# Editing an antibody Fv against a polyketide cyclase / dehydrase and lipid transport protein

Target sequence, possibly one domain of the protein: MPDRAASFDVKACEVRYYGPHRLIPGRVTGVVRVIVEESFMGNLSRYHLDLKVKADVGSVPAAQVRTALLGHAAHQLNRLKARHTDRLPVAAE

Starting Fv: VH: QVQLVQSGAEVKKPGASVKVSCKASGYTFTDYLINWMRQAPGQGLEWMGWILPENGRTTYADKFQGRVTFTLDTSISTAYMELSRLRSDDTAVYYCARFPADGVDGEDDYWGQGTLVTVSS VL: DVVMTQSPLSLPVTLGQPASISCRSSQSLLDSNGNDDLHWYLQKPGQSPQLLIYLVSNRASGVPDRFSGSGSGTDFTLKISRVEAEDVGVYYCMQIKNTLITFGQGTKLEIK

All structures and binding effects described here are inferred by computation, not observed in experiments. Numbering is sequential along each chain rather than by an antibody scheme, and binder residues are marked heavy or light.

The site centres on the target loop H21, R22, L23, I24 and P25. Neighbouring target strands contribute Y17 to P20, R27, T29, K52 to K54 and D56, so the surface mixes hydrophobic side chains with mostly positive charges. The starting Fv is the first working design.

## Round 1

Would heavy D31H + heavy V104S + light N35Q + light D37W strengthen the modelled grip on the target?

Prediction: No, the grip weakens, and the edits are dropped.

Light D37 forms a salt bridge with target R22, which tryptophan cannot replace. Heavy V104 rests against target T29, G30, V31 and K52, and serine offers less nonpolar surface. Heavy D31 only grazes target K54, and light N35 has no stable partner. The variant cannot be placed reliably, and no single edit can be blamed.

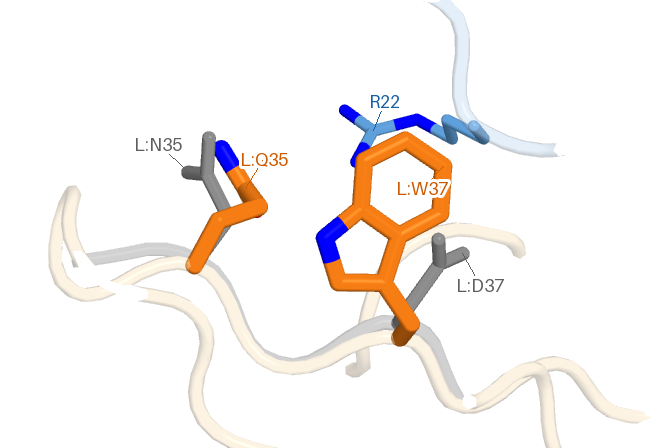
Light D37W + light N35Q are overlaid on the earlier pose near target R22, with old side chains gray, new ones orange and target residues blue. These views use one predicted model apiece and draw its polar contacts as dashes; the text counts only contacts that most of the models share.

## Round 2

Which way does predicted affinity move with heavy L33H + heavy E54D + heavy D105Q + light L55Y?

Prediction: Sharply downward. The working design stays.

Originally, heavy L33 lies against target L23 and I24, heavy E54 pairs with target R27 and K54, heavy D105 pairs with target K52, and light L55 touches target R22. The new contacts are uncertain. Adding polarity to a hydrophobic contact, shortening one acid, neutralising another and crowding the arginine could each contribute.

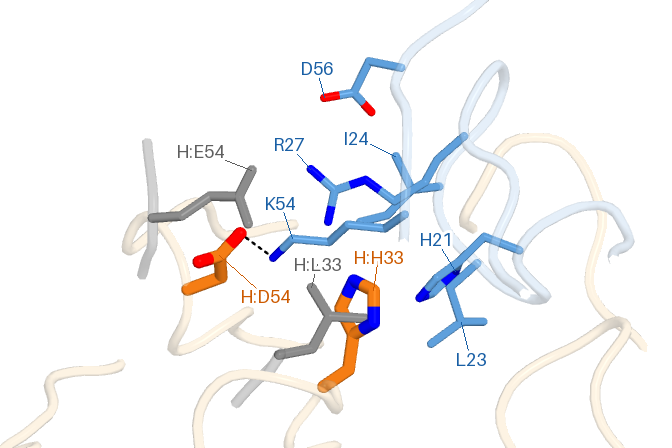
Heavy E54D + heavy L33H appear with target H21, L23, I24, R27, K54 and D56.

## Round 3

Is computed binding enhanced by heavy L52T?

Prediction: No, it is diminished, so leucine stays.

Heavy L52, in CDR-H2, leans on target I24. Threonine is shorter and more polar, so it probably covers that hydrophobic side chain less well, though there is no dependable pose to confirm this.

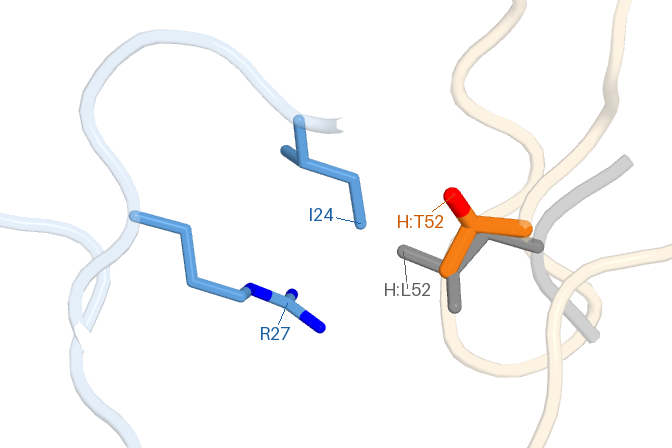
Heavy L52T is shown with target I24 and R27.

## Round 4

How does light D37L rank against the working design in predicted binding?

Prediction: Below it. Aspartate is kept.

Light D37, in CDR-L1, both touches target R22 and pairs with its charge. Leucine has a similar branched shape but is neutral. Its placement is unresolved, yet the lost salt bridge is the likely cost.

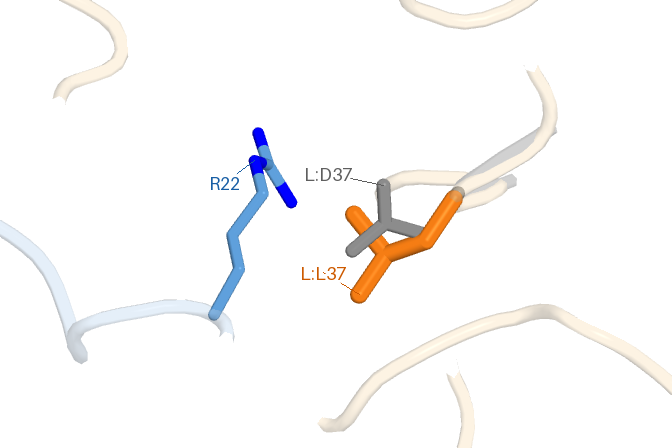
Light D37L is overlaid on the earlier pose beside target R22.

## Round 5

Is heavy A101S expected to make a stronger or weaker binder?

Prediction: Neither. It is about on par and is not adopted.

Heavy A101, in CDR-H3, hydrogen-bonds through its backbone to target H21 and touches target L23. Serine keeps that packing and instead bonds backbone to backbone with target R22, apparently an even trade.

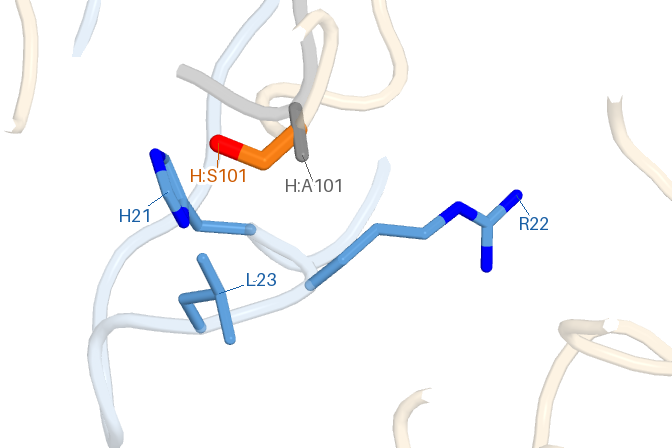
Heavy A101S appears with target H21, R22 and L23.

## Round 6

Would light N33R tighten the modelled grip?

Prediction: No, binding stays roughly where it was, and asparagine remains.

Light N33, in CDR-L1, just brushes target P20. The longer arginine lies against target G19 and P20 and hydrogen-bonds to the glycine's backbone. Meanwhile light D37 loses its packing against target R22, which may cancel the gain.

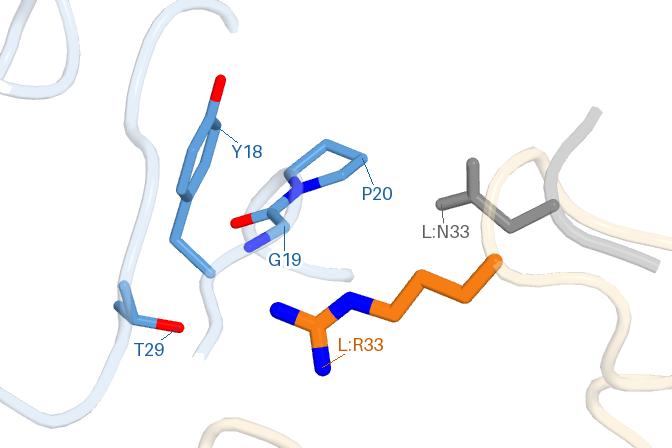
Light N33R is shown with target Y18, G19, P20 and T29.

## Round 7

Where does computed affinity go with heavy E54D + heavy R57Y + heavy V104P + light N33E?

Prediction: Steeply downward. The set is discarded.

Heavy R57 only skims target I24 and P25, as light N33 does target P20. Shortening heavy E54 may strain its salt bridges to target R27 and K54, while proline at heavy 104 removes a backbone NH and may reshape CDR-H3. No trustworthy pose emerges, and the effects cannot be separated.

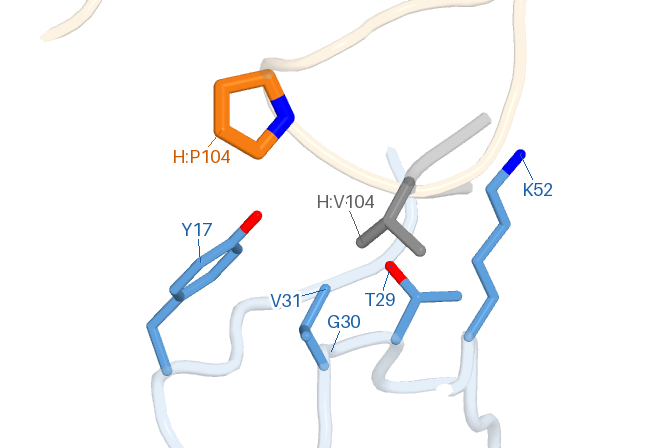
Heavy V104P is overlaid on the earlier pose among target Y17, T29, G30, V31 and K52.

## Round 8

Does light T99I enhance predicted binding?

Prediction: No, it diminishes it, and the edit is dropped.

Light T99, in CDR-L3, sits against target L23 and P25. Isoleucine adds bulk and removes the hydroxyl. Its contacts are uncertain, but a larger, branched side chain that cannot hydrogen-bond may fit poorly beside this loop.

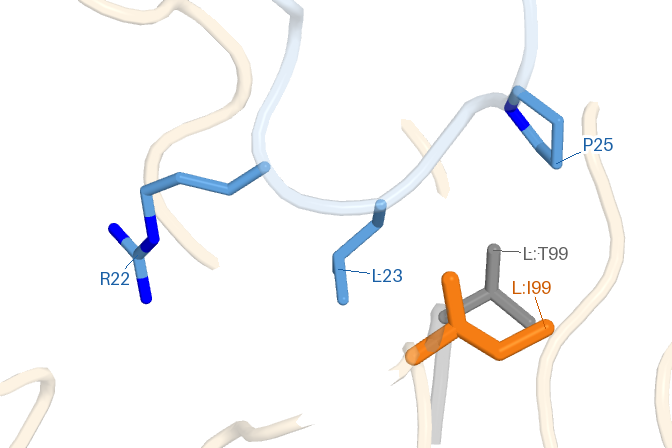
Light T99I appears with target R22, L23 and P25.

## Round 9

Where does heavy L33I + light N35Y + light D37Q + light T99E rank in modelled binding?

Prediction: Below the working design, which stands.

Glutamine at light 37 gives up the charge that pairs with target R22, echoing round 4. Heavy L33I shifts a branch point beside target L23 and I24, and light T99E brings charge near target L23 and P25. Light N35 has no lasting contact to lose. Without a reliable pose, the cause remains open.

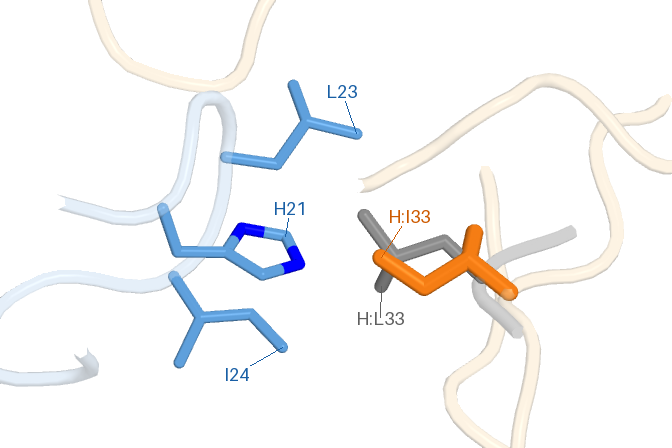
Heavy L33I is shown with target H21, L23 and I24.

## Round 10

Is the heavy V104L variant predicted to bind more strongly or more weakly?

Prediction: Neither, it is about equal. Valine stays.

Leucine keeps valine's contacts with target T29 and G30 but not those with V31 and K52, while heavy R57 settles against target P25. The extra length seems to rearrange the packing without improving it.

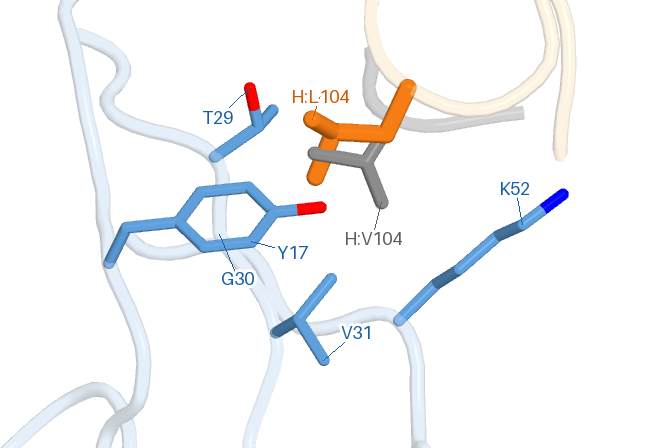
Heavy V104L appears with target Y17, T29, G30, V31 and K52.

## Round 11

Would heavy A101D strengthen the computed hold on the target?

Prediction: No, it stays about the same, and the edit is set aside.

Where alanine touches target L23, aspartate meets target H21 and K52, with a hydrogen bond to the former and a salt bridge to the latter. Losses elsewhere may offset this: heavy V104 leaves target G30 and K52, and light D37 stops packing against target R22.

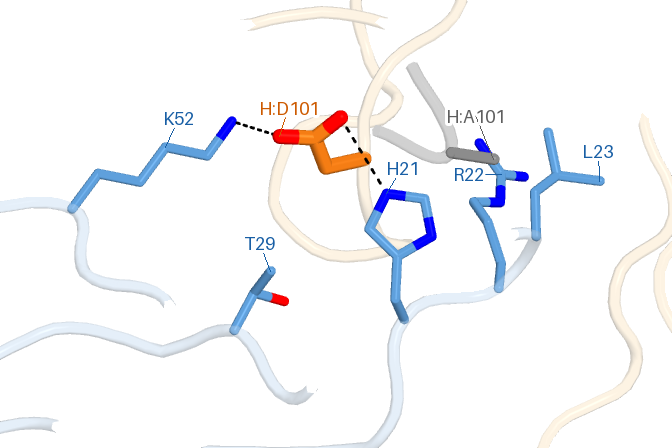
Heavy A101D is shown with target H21, R22, L23, T29 and K52.

## Round 12

Which way does heavy T58K + heavy P100D + heavy A101Y + light N33Y move predicted affinity?

Prediction: It stays roughly put, so nothing is carried forward.

Heavy Y101 rests on target R22 in place of alanine's contacts with target H21 and L23. Light Y33 covers target G19 and P20, and the backbone of heavy D102 gains a hydrogen bond to target T29. Heavy positions 58 and 100 remain unengaged. The contacts alone do not explain the lack of gain.

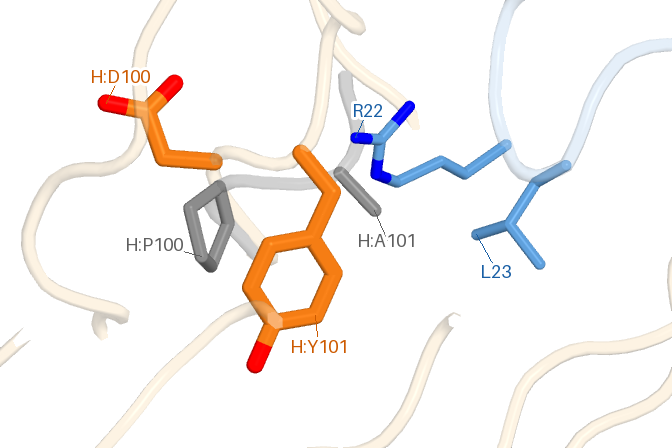
Heavy A101Y + heavy P100D appear with target R22 and L23.

## Round 13

Is modelled binding enhanced by light T99H?

Prediction: Yes, it is enhanced, and this variant becomes the working design.

Histidine keeps threonine's contacts with target L23 and P25, adds packing against target R22, and hydrogen-bonds to the backbone of target H21 and R22. Heavy W50 gains a hydrogen bond to the target L23 backbone and heavy R57 meets target P25, although heavy V104 leaves target G30 and K52. Unlike isoleucine, the polar ring can both pack and hydrogen-bond, which plausibly explains the difference.

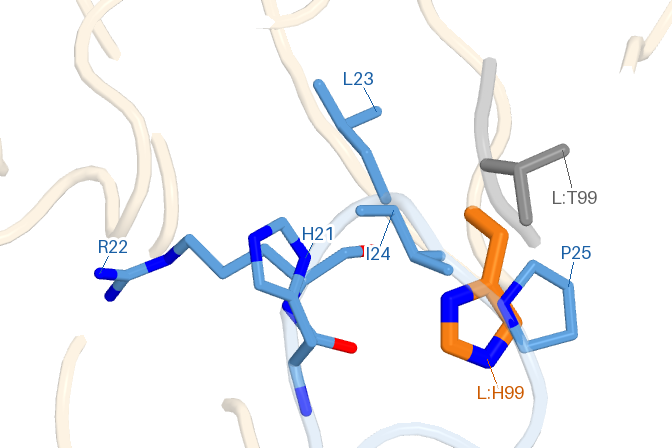
Light T99H is shown with target H21, R22, L23, I24 and P25.

## Round 14

With light H99 in place, how does heavy V104L rank in computed binding?

Prediction: Level with the working design, so it is not adopted.

In this background, neither valine nor leucine holds a steady contact with the target, so added length probably has little to act on. Light H99 also loses its packing against target R22, at no evident cost.

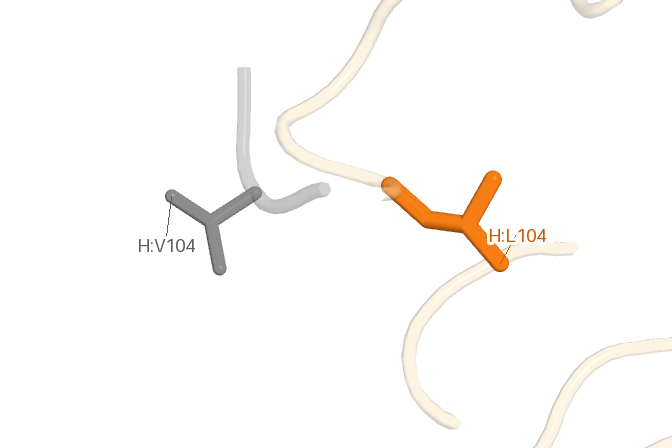
Heavy V104L is shown with the old binder overlaid on the new pose and no target residue near enough to draw.

## Round 15

Is heavy A101S + heavy G103E + heavy V104L + heavy D108L expected to give a stronger or weaker binder?

Prediction: Much stronger. All four edits join the working design.

Beforehand, these CDR-H3 positions offer only a glancing touch from heavy G103 to target R22. Now the heavy S101 backbone hydrogen-bonds to target R27, and heavy E103 forms a salt bridge with target K52. Heavy L104 nestles against target Y17, Y18, G19 and T29, its backbone bonding to target R22 and T29. Heavy L108 has no stable target partner.

Nearby, heavy F99 gains packing against target H21 and L23, and the heavy P100 backbone bonds to target H21. Light H99 gives up its bond to target H21 and its packing against target R22. The CDR-H3 loop appears to reseat as a whole. Heavy A101S and heavy V104L are each neutral alone in earlier rounds, and the other edits are never isolated, so the credit belongs to the set.

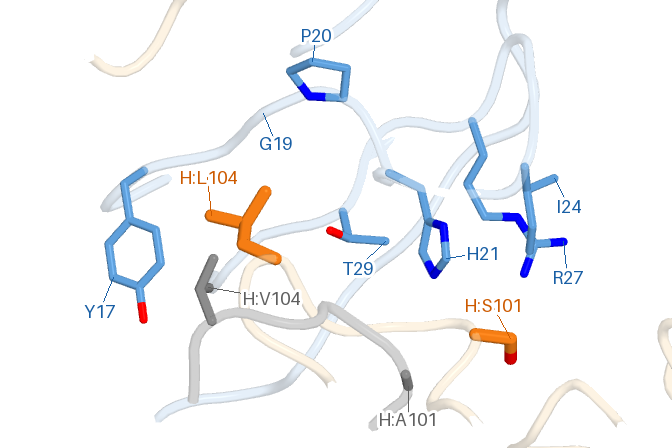
Heavy V104L + heavy A101S are shown, old binder overlaid on the new pose, with target Y17, G19, P20, H21, I24, R27 and T29.

## The resulting design

The best design carries light T99H + heavy A101S + heavy G103E + heavy V104L + heavy D108L. It is predicted to bind far better than the start, with moderate confidence in the modelled interface.

Final Fv: VH: QVQLVQSGAEVKKPGASVKVSCKASGYTFTDYLINWMRQAPGQGLEWMGWILPENGRTTYADKFQGRVTFTLDTSISTAYMELSRLRSDDTAVYYCARFPSDELDGELDYWGQGTLVTVSS VL: DVVMTQSPLSLPVTLGQPASISCRSSQSLLDSNGNDDLHWYLQKPGQSPQLLIYLVSNRASGVPDRFSGSGSGTDFTLKISRVEAEDVGVYYCMQIKNHLITFGQGTKLEIK

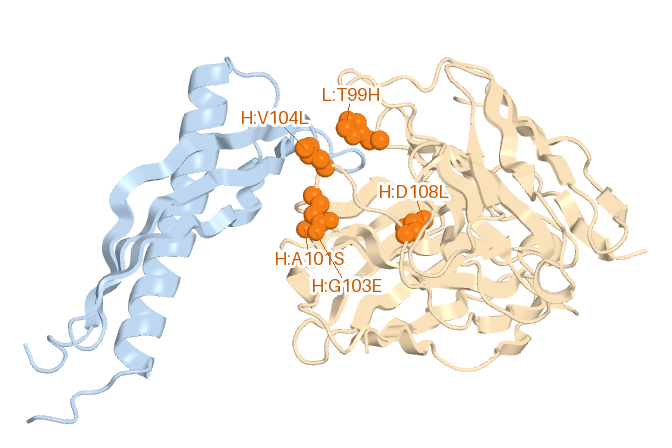
The whole final complex shows the target in pale blue, the binder in pale orange and the side chains changed from the start as orange spheres.

## What this target wants

The predictions favor hydrophobic cover for target L23 and I24, shared among heavy L33, W50, L52 and F99 and light I96 and I101. Around that patch they favor acids facing positive charges: light D37 and heavy E107 at target R22, heavy E54 at target R27 and K54, and heavy E103 at target K52.

They also favor histidine at light 99, where it both packs and bonds to the target backbone. In CDR-H3, heavy S101, E103, L104 and L108 are best kept together, in a loop that combines backbone hydrogen bonds with packing against the target strands.

They argue against removing the charge at light 37, a small polar residue at heavy 52, and isoleucine at light 99. Heavy E54D deserves caution because it appears in both of the steepest predicted losses, though never alone. A new contact should always be weighed against those it displaces.